Target, the probable 8-oxo-dGTP diphosphatase NUDT15 from Stylonychia lemnae: MDQTDFTSNIDEQQPSVVHFDKSKRPKVGLGVIILNELNEILVSQRITPNSAGDGQFGLPGGHLEFGETFQECAQREIEEETSLKLDQEAIKYVATVNAFDKVKGYHDIDIYMGILVWKEQCQFKNMEPHNQTDWQWVKWEDFVNIDNLFYSFREFFAMGFKDLENIKQILQKE

Starting design, a 64-residue minibinder: MPIISIKTAASRELFRLIDRNGLPPDMTPEILARIAARVERDDSLDFSSADPEDAAAFAALASR

Backbone model:
Amino acid sequence: MDQTDFTSNIDEQQPSVVHFDKSKRPKVGLGVIILNELNEILVSQRITPNSAGDGQFGLPGGHLEFGETFQECAQREIEEETSLKLDQEAIKYVATVNAFDKVKGYHDIDIYMGILVWKEQCQFKNMEPHNQTDWQWVKWEDFVNIDNLFYSFREFFAMGFKDLENIKQILQKE
Amino acid sequence: MPIISIKTAASRELFRLIDRNGLPPDMTPEILARIAARVERDDSLDFSSADPEDAAAFAALASR
Repeated sequence: MDQTDFTSNIDEQQPSVVHFDKSKRPKVGLGVIILNELNEILVSQRITPNSAGDGQFGLPGGHLEFGETFQECAQREIEEETSLKLDQEAIKYVATVNAFDKVKGYHDIDIYMGILVWKEQCQFKNMEPHNQTDWQWVKWEDFVNIDNLFYSFREFFAMGFKDLENIKQILQKE
Repeated sequence: MPIISIKTAASRELFRLIDRNGLPPDMTPEILARIAARVERDDSLDFSSADPEDAAAFAALASR
């Protein structure tokens, strides 16, 4: 009888062996950069006392649900949170961030989506006031200097997306 | 019907013109809304048959 099946049973004698808590999986989050013709994006402050990013400034979005495309999730979350009805075909993928909040112990895969909009046509409202503060247009140059941004923005900016032109080039592609 | 998002090549070019040149002082939100709707509907920046006020505002934008 071959004993290869039992090699894992001596893990406690291998102090360098990493043990993963299989009861924990990263969540998949999605946020939408809603960018207008004045270089402003739609932003609010999160109210999530038992969840990632409480008190941090960020984008409208939420968790990807089973069976959704990224565009379907983006359209659904934006309507649910802001009442805006965006066209899926106008919503474009920007980046994926493997994000860690090491202080709070959160781990998310954060999908960044984007869309170009006309400011005066966006009649948003805060549809979930228990989950975030009211939505506001914030100049990109001011947004990137907020000290308390949602924690995945650190890596998003490190990928080159602190420069708004890199986002615009993606959103303006055919 | 209001045009919220940008879907056509001409609408993206309109967005680039605004980004590059800024909005002229006489392009009010109402004029921009009409221009944006026309450009998205037609997928064209041809204003030769447009309302004269809108054509003039677009020409000011394009010439900056």

The site on the target includes a strand ending at Leu116, the adjoining loop residues Val117 and Trp118, and loops bearing Glu37, Asp87 and Glu174. The binder meets it with an N-terminal loop and two helices. Nothing here is measured in the laboratory: the structures and all effects on binding come from a model. Each candidate is made from the running best, at first the starting design, and compared with it.

The first candidate is Arg12Ala, in the binder's first helix, where the arginine lies against the target's Gln172 and forms a salt bridge with Glu174. Computed binding goes down sharply. Alanine still touches Gln172 but has neither the reach nor the charge to pair with Glu174, which probably explains the loss.

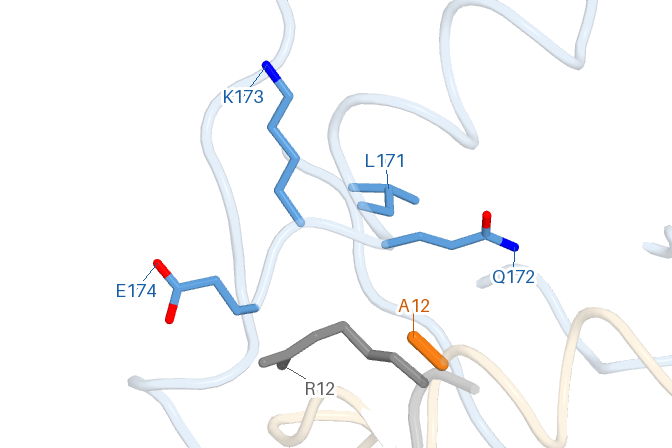
Arg12Ala near Gln172 and Glu174, with the old side chain in gray, the new one in orange and target residues in blue. Here and below, any dashes link polar atoms that lie close in one sampled model; the text counts only contacts that most of the models share.

Phe15Trp enlarges an aromatic residue of the same helix, one that rests on the target's Asn36, Glu37, Leu116 and Trp118. Computed binding stays about level, and the mutation is not kept. Tryptophan holds those contacts and adds Leu35, Lys168 and Gln172. There seems to be room for the larger ring, but touching more residues does not guarantee a gain.

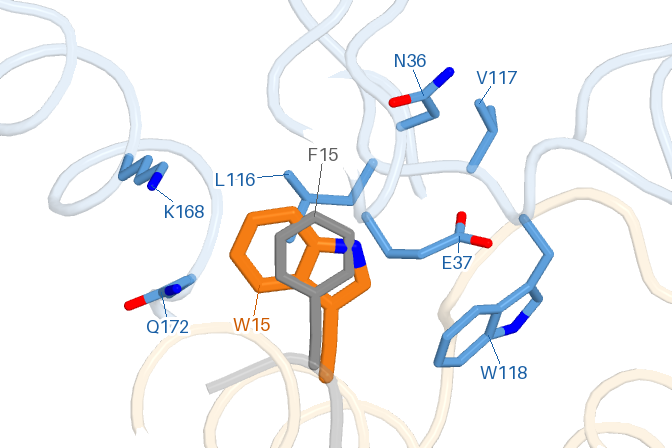
Phe15Trp among the target's Asn36, Glu37, Leu116 and Trp118.

Also in the first helix, Ser11Val replaces a serine that only grazes the target's Trp118. This candidate is a poorer predicted binder. Valine does settle against Trp118, but the binder's Ile6 loses its backbone hydrogen bond to Leu116 and Phe15 loses touch with Asn36. The branched side chain, which helices accommodate less readily, may nudge its neighbors out of place.

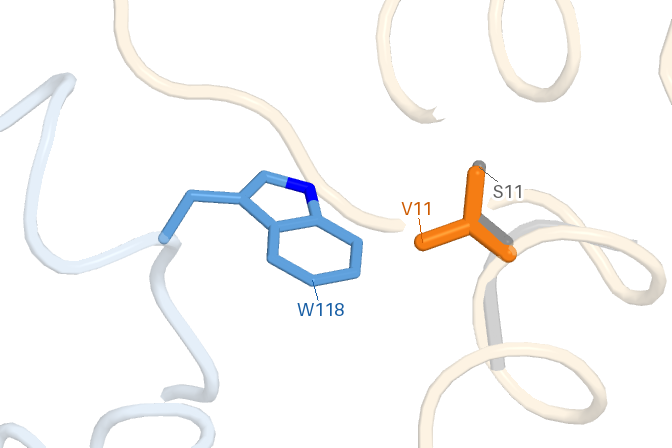
Ser11Val beside the target's Trp118.

In the N-terminal loop, Ile4Val shortens a residue that contacts the target's Val117 and Gln121 and makes a backbone hydrogen bond with Trp118. Computed binding hardly moves. Valine touches Leu86 and Gln121, without that hydrogen bond, so a smaller hydrophobic residue can apparently find an equivalent seat.

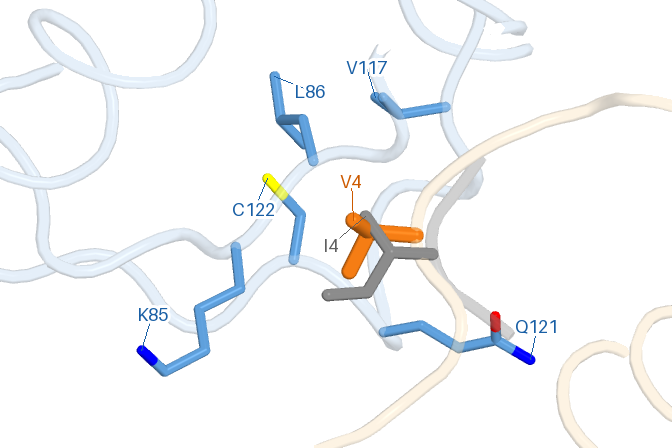
Ile4Val with the target's Leu86, Val117 and Gln121.

Ile6Leu moves a side-chain branch in the same loop, where isoleucine leans on the target's Leu116 and Trp118 and bonds to Leu116 backbone to backbone. Computed binding goes down. Leucine retains both neighbors and adds Val117, but the hydrogen bond is gone. Isoleucine's shape may suit this stretch better, although the contacts alone do not settle the cause.

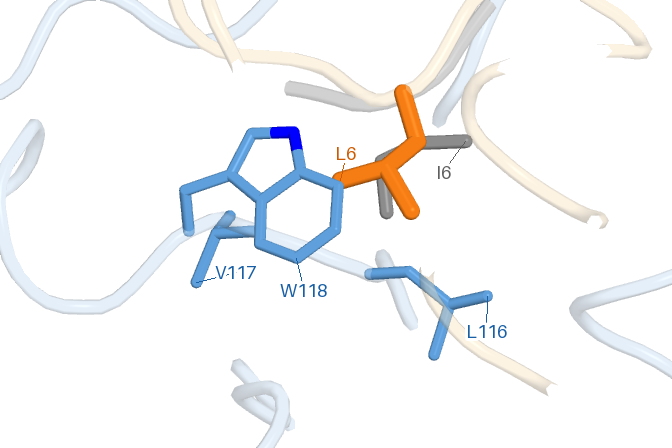
Ile6Leu against the target's Leu116, Val117 and Trp118.

Arg12Gln puts a neutral polar residue in place of the arginine that meets the target's Gln172 and Glu174. The result is a poorer predicted binder. Like alanine, glutamine keeps only Gln172. Both replacements give up the salt bridge, which suggests that the positive charge matters here.

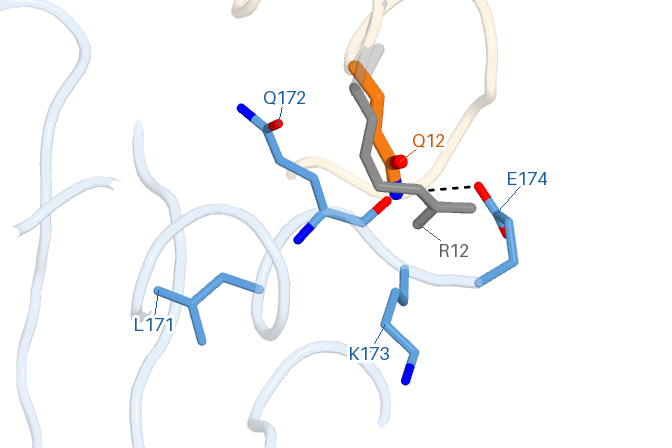
Arg12Gln near the target's Gln172 and Glu174.

Ala9Arg introduces a positive charge early in the first helix, where alanine sits at the fringe of the target's Glu174. Computed binding is essentially unchanged. The arginine also just brushes Glu174 and forms no salt bridge. Being near an opposite charge is probably not enough without the geometry to pair with it.

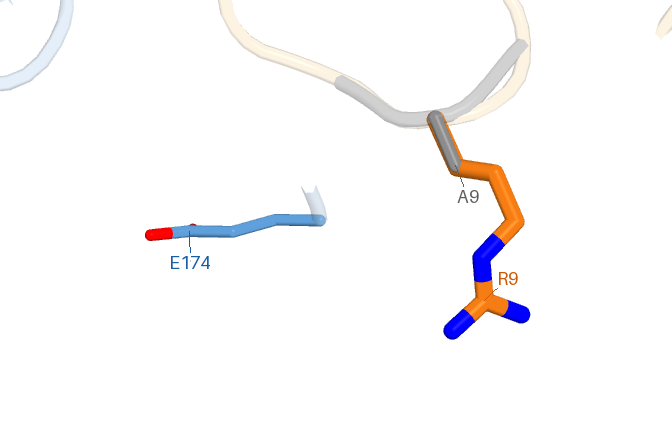
Ala9Arg and the target's Glu174.

Lys7Met removes the charge from a binder loop residue that forms salt bridges with the target's Asp87 and Glu89. The candidate is neither a better nor a poorer predicted binder. Methionine lies against Asp87 and Ala90, while the binder's Ile4 gains backbone hydrogen bonds with Lys85 and Asp87. These may compensate, or the salt bridges may have been worth little.

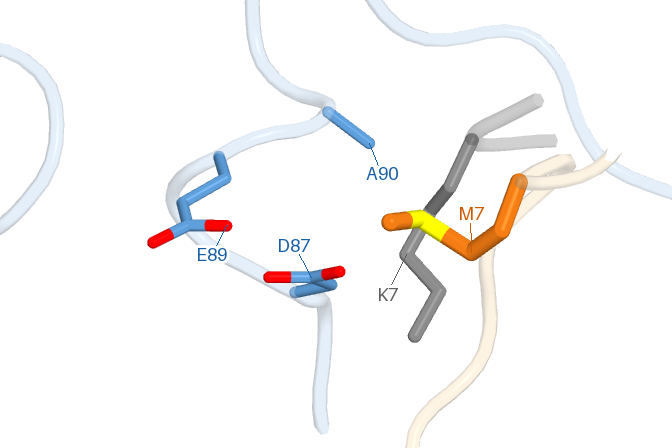
Lys7Met beside the target's Asp87, Glu89 and Ala90.

In the second helix, Ala36Ile enlarges a small residue that touches the target's Trp118. Computed binding goes up, and this candidate becomes the running best. Isoleucine meets the same tryptophan, plausibly covering more of its broad ring. The binder's loop also shifts: Ile3 now contacts Lys85 and Asp87, Ile4 gains a backbone hydrogen bond with Lys85, and Ile6 loses its bond to Leu116. The gain therefore may not be wholly local.

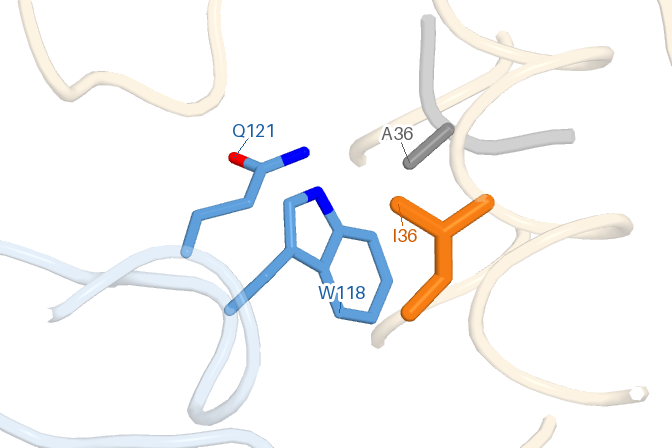
Ala36Ile with the target's Trp118 and Gln121.

Ile36Asn swaps that isoleucine on the target's Trp118 for a polar residue of similar size. It gives a much poorer predicted binder. Asparagine still touches the ring, but the binder's Glu40 loses a hydrogen bond to Trp118. An amide is costly to remove from water and is probably an unsuitable cover for this aromatic surface.

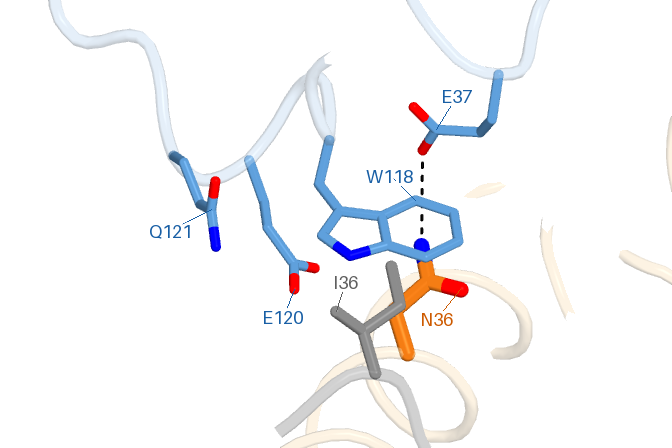
Ile36Asn near the target's Glu37, Trp118 and Gln121.

With Ile36Pro, the same contact with the target's Trp118 passes to a compact, cyclic residue. Computed binding falls. Proline still reaches Trp118, but the binder's Ile3 comes away from Lys85 and Asp87, and Ile4 loses its bond to Lys85. Proline lacks the backbone hydrogen that a helix uses to hold itself together, so it may distort the second helix.

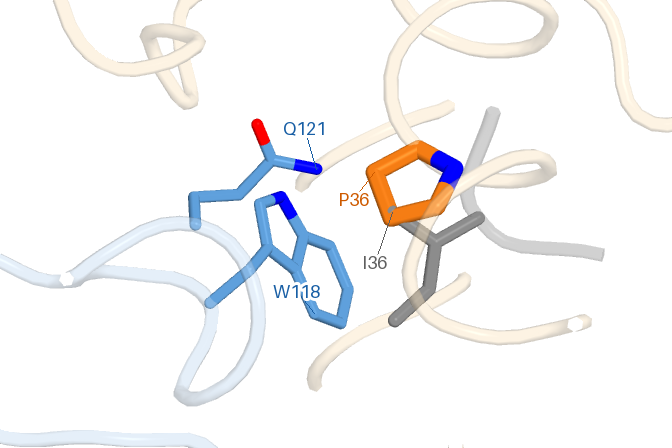
Ile36Pro beside the target's Trp118 and Gln121.

Ile4Gln alters the loop residue that, in the running best, nestles among the target's Leu84, Leu86, Val117 and Cys122, with backbone hydrogen bonds to Lys85 and Asp87. Computed binding drops steeply. Glutamine touches Leu84, Gln121 and Cys122 but gives up Leu86, Val117 and those bonds, and the binder's Ser5 lets go of Asp87. Since valine was tolerated in the starting design, this position likely needs a hydrophobic side chain.

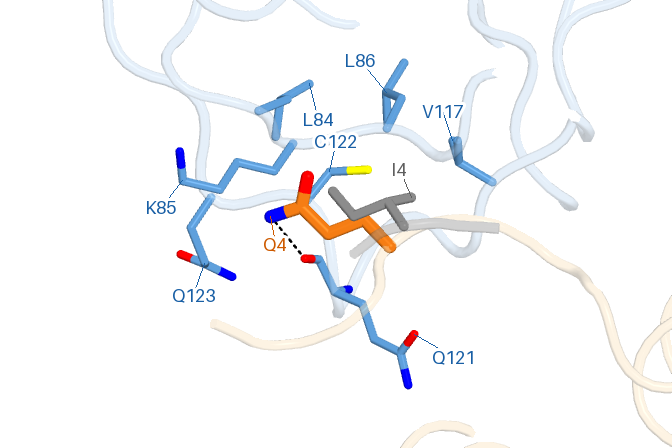
Ile4Gln among the target's Leu84, Leu86, Val117 and Cys122.

Next door, Ile3Trp puts a large ring where isoleucine rests on the target's Lys85 and Asp87. This is a far poorer predicted binder. The tryptophan makes only glancing contact with Trp118 and Gln121, and the binder's Ile4 trades its backbone bonds with Lys85 and Asp87 for a bond with Trp118. The bulky ring seems to displace the loop while finding no good seat itself.

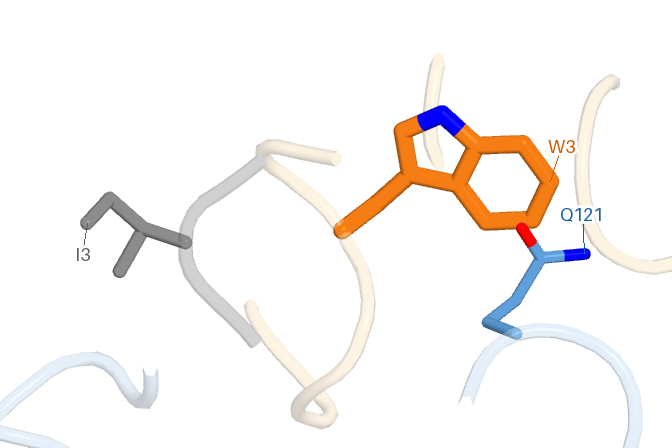
Ile3Trp near the target's Gln121, with the old binder laid onto the new pose.

Phe15Asp brings a short, acidic side chain to the spot where phenylalanine contacts the target's Asn36, Glu37, Leu116 and Trp118. Computed binding goes down heavily. The model cannot place this binder reliably, so there are no new contacts to interpret. Aspartate would presumably leave the hydrophobic surface uncovered and set a negative charge near Glu37.

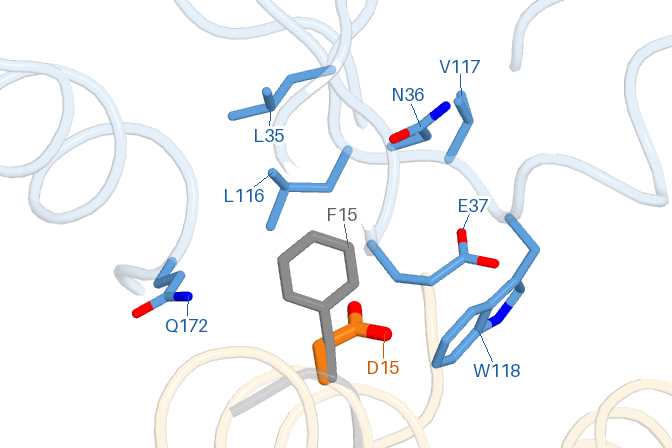
Phe15Asp laid onto the earlier design's pose, near the target's Glu37, Leu116 and Trp118.

Phe15Trp now returns in the presence of Ile36, again replacing the ring that lies on the target's Asn36, Glu37, Leu116 and Trp118. The candidate is a better predicted binder and takes over as the running best. Tryptophan keeps those neighbors, adds Leu35 and forms a hydrogen bond to the backbone of Val117. Elsewhere, the binder's Asp19 gains a hydrogen bond to Gln172, and Lys7 loses its salt bridge with Asp87. The bond to Val117 was absent when this mutation made no difference, so Ile36 may favor a pose in which the ring nitrogen finds a partner.

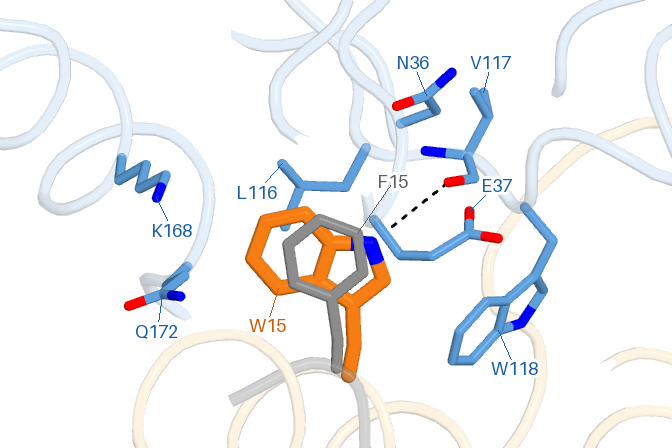
Phe15Trp in the Ile36 design, with the target's Glu37, Leu116, Val117 and Trp118.

Ile36Val trims a carbon from the second-helix residue lying on the target's Trp118. Computed binding holds roughly steady, so isoleucine stays. Valine maintains the contact, suggesting that either branched hydrophobic residue covers the ring adequately.

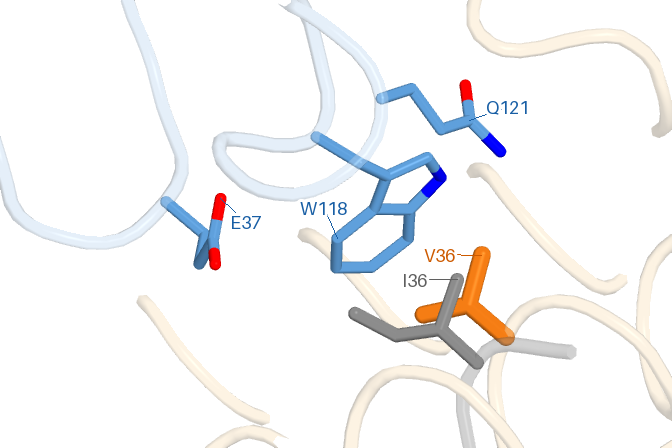
Ile36Val near the target's Glu37, Trp118 and Gln121.

The best design overall carries Ala36Ile and Phe15Trp. It is a far better predicted binder than the starting design, and its interface is modelled with confidence.

Final design: MPIISIKTAASRELWRLIDRNGLPPDMTPEILARIIARVERDDSLDFSSADPEDAAAFAALASR

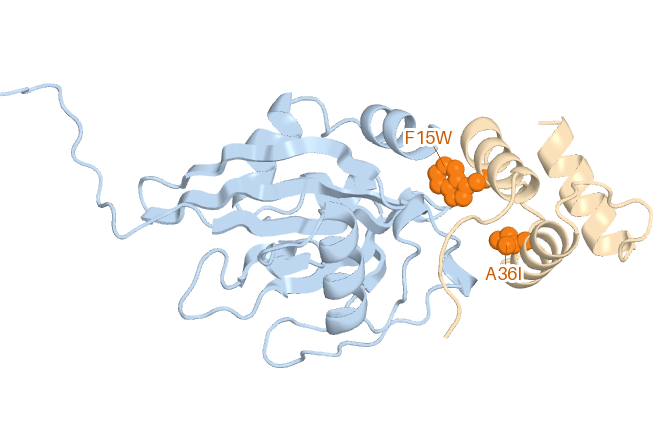
The whole final complex, with the target in pale blue, the binder in pale orange and the side chains that differ from the start as orange spheres.

For this target, the predictions favor a binder that surrounds Trp118 with hydrophobic side chains, here from positions 6, 14, 15, 18 and 36. Position 15 wants a large aromatic residue, with tryptophan preferred when Ile36 is present, and position 36 wants isoleucine or valine. In the loop, the model favors a branched hydrophobic residue at position 4, facing the target's Leu84, Leu86 and Val117, and isoleucine over the alternatives tried at positions 3 and 6. Among the charged residues, Arg12 is worth keeping for its pairing with Glu174, whereas Lys7 appears replaceable and an added arginine at position 9 brings no benefit.

The predictions argue against polar or acidic replacements at positions 4, 15 and 36, proline at 36, tryptophan at 3 and valine at 11. They also suggest retrying a neutral mutation once another part of the interface has changed.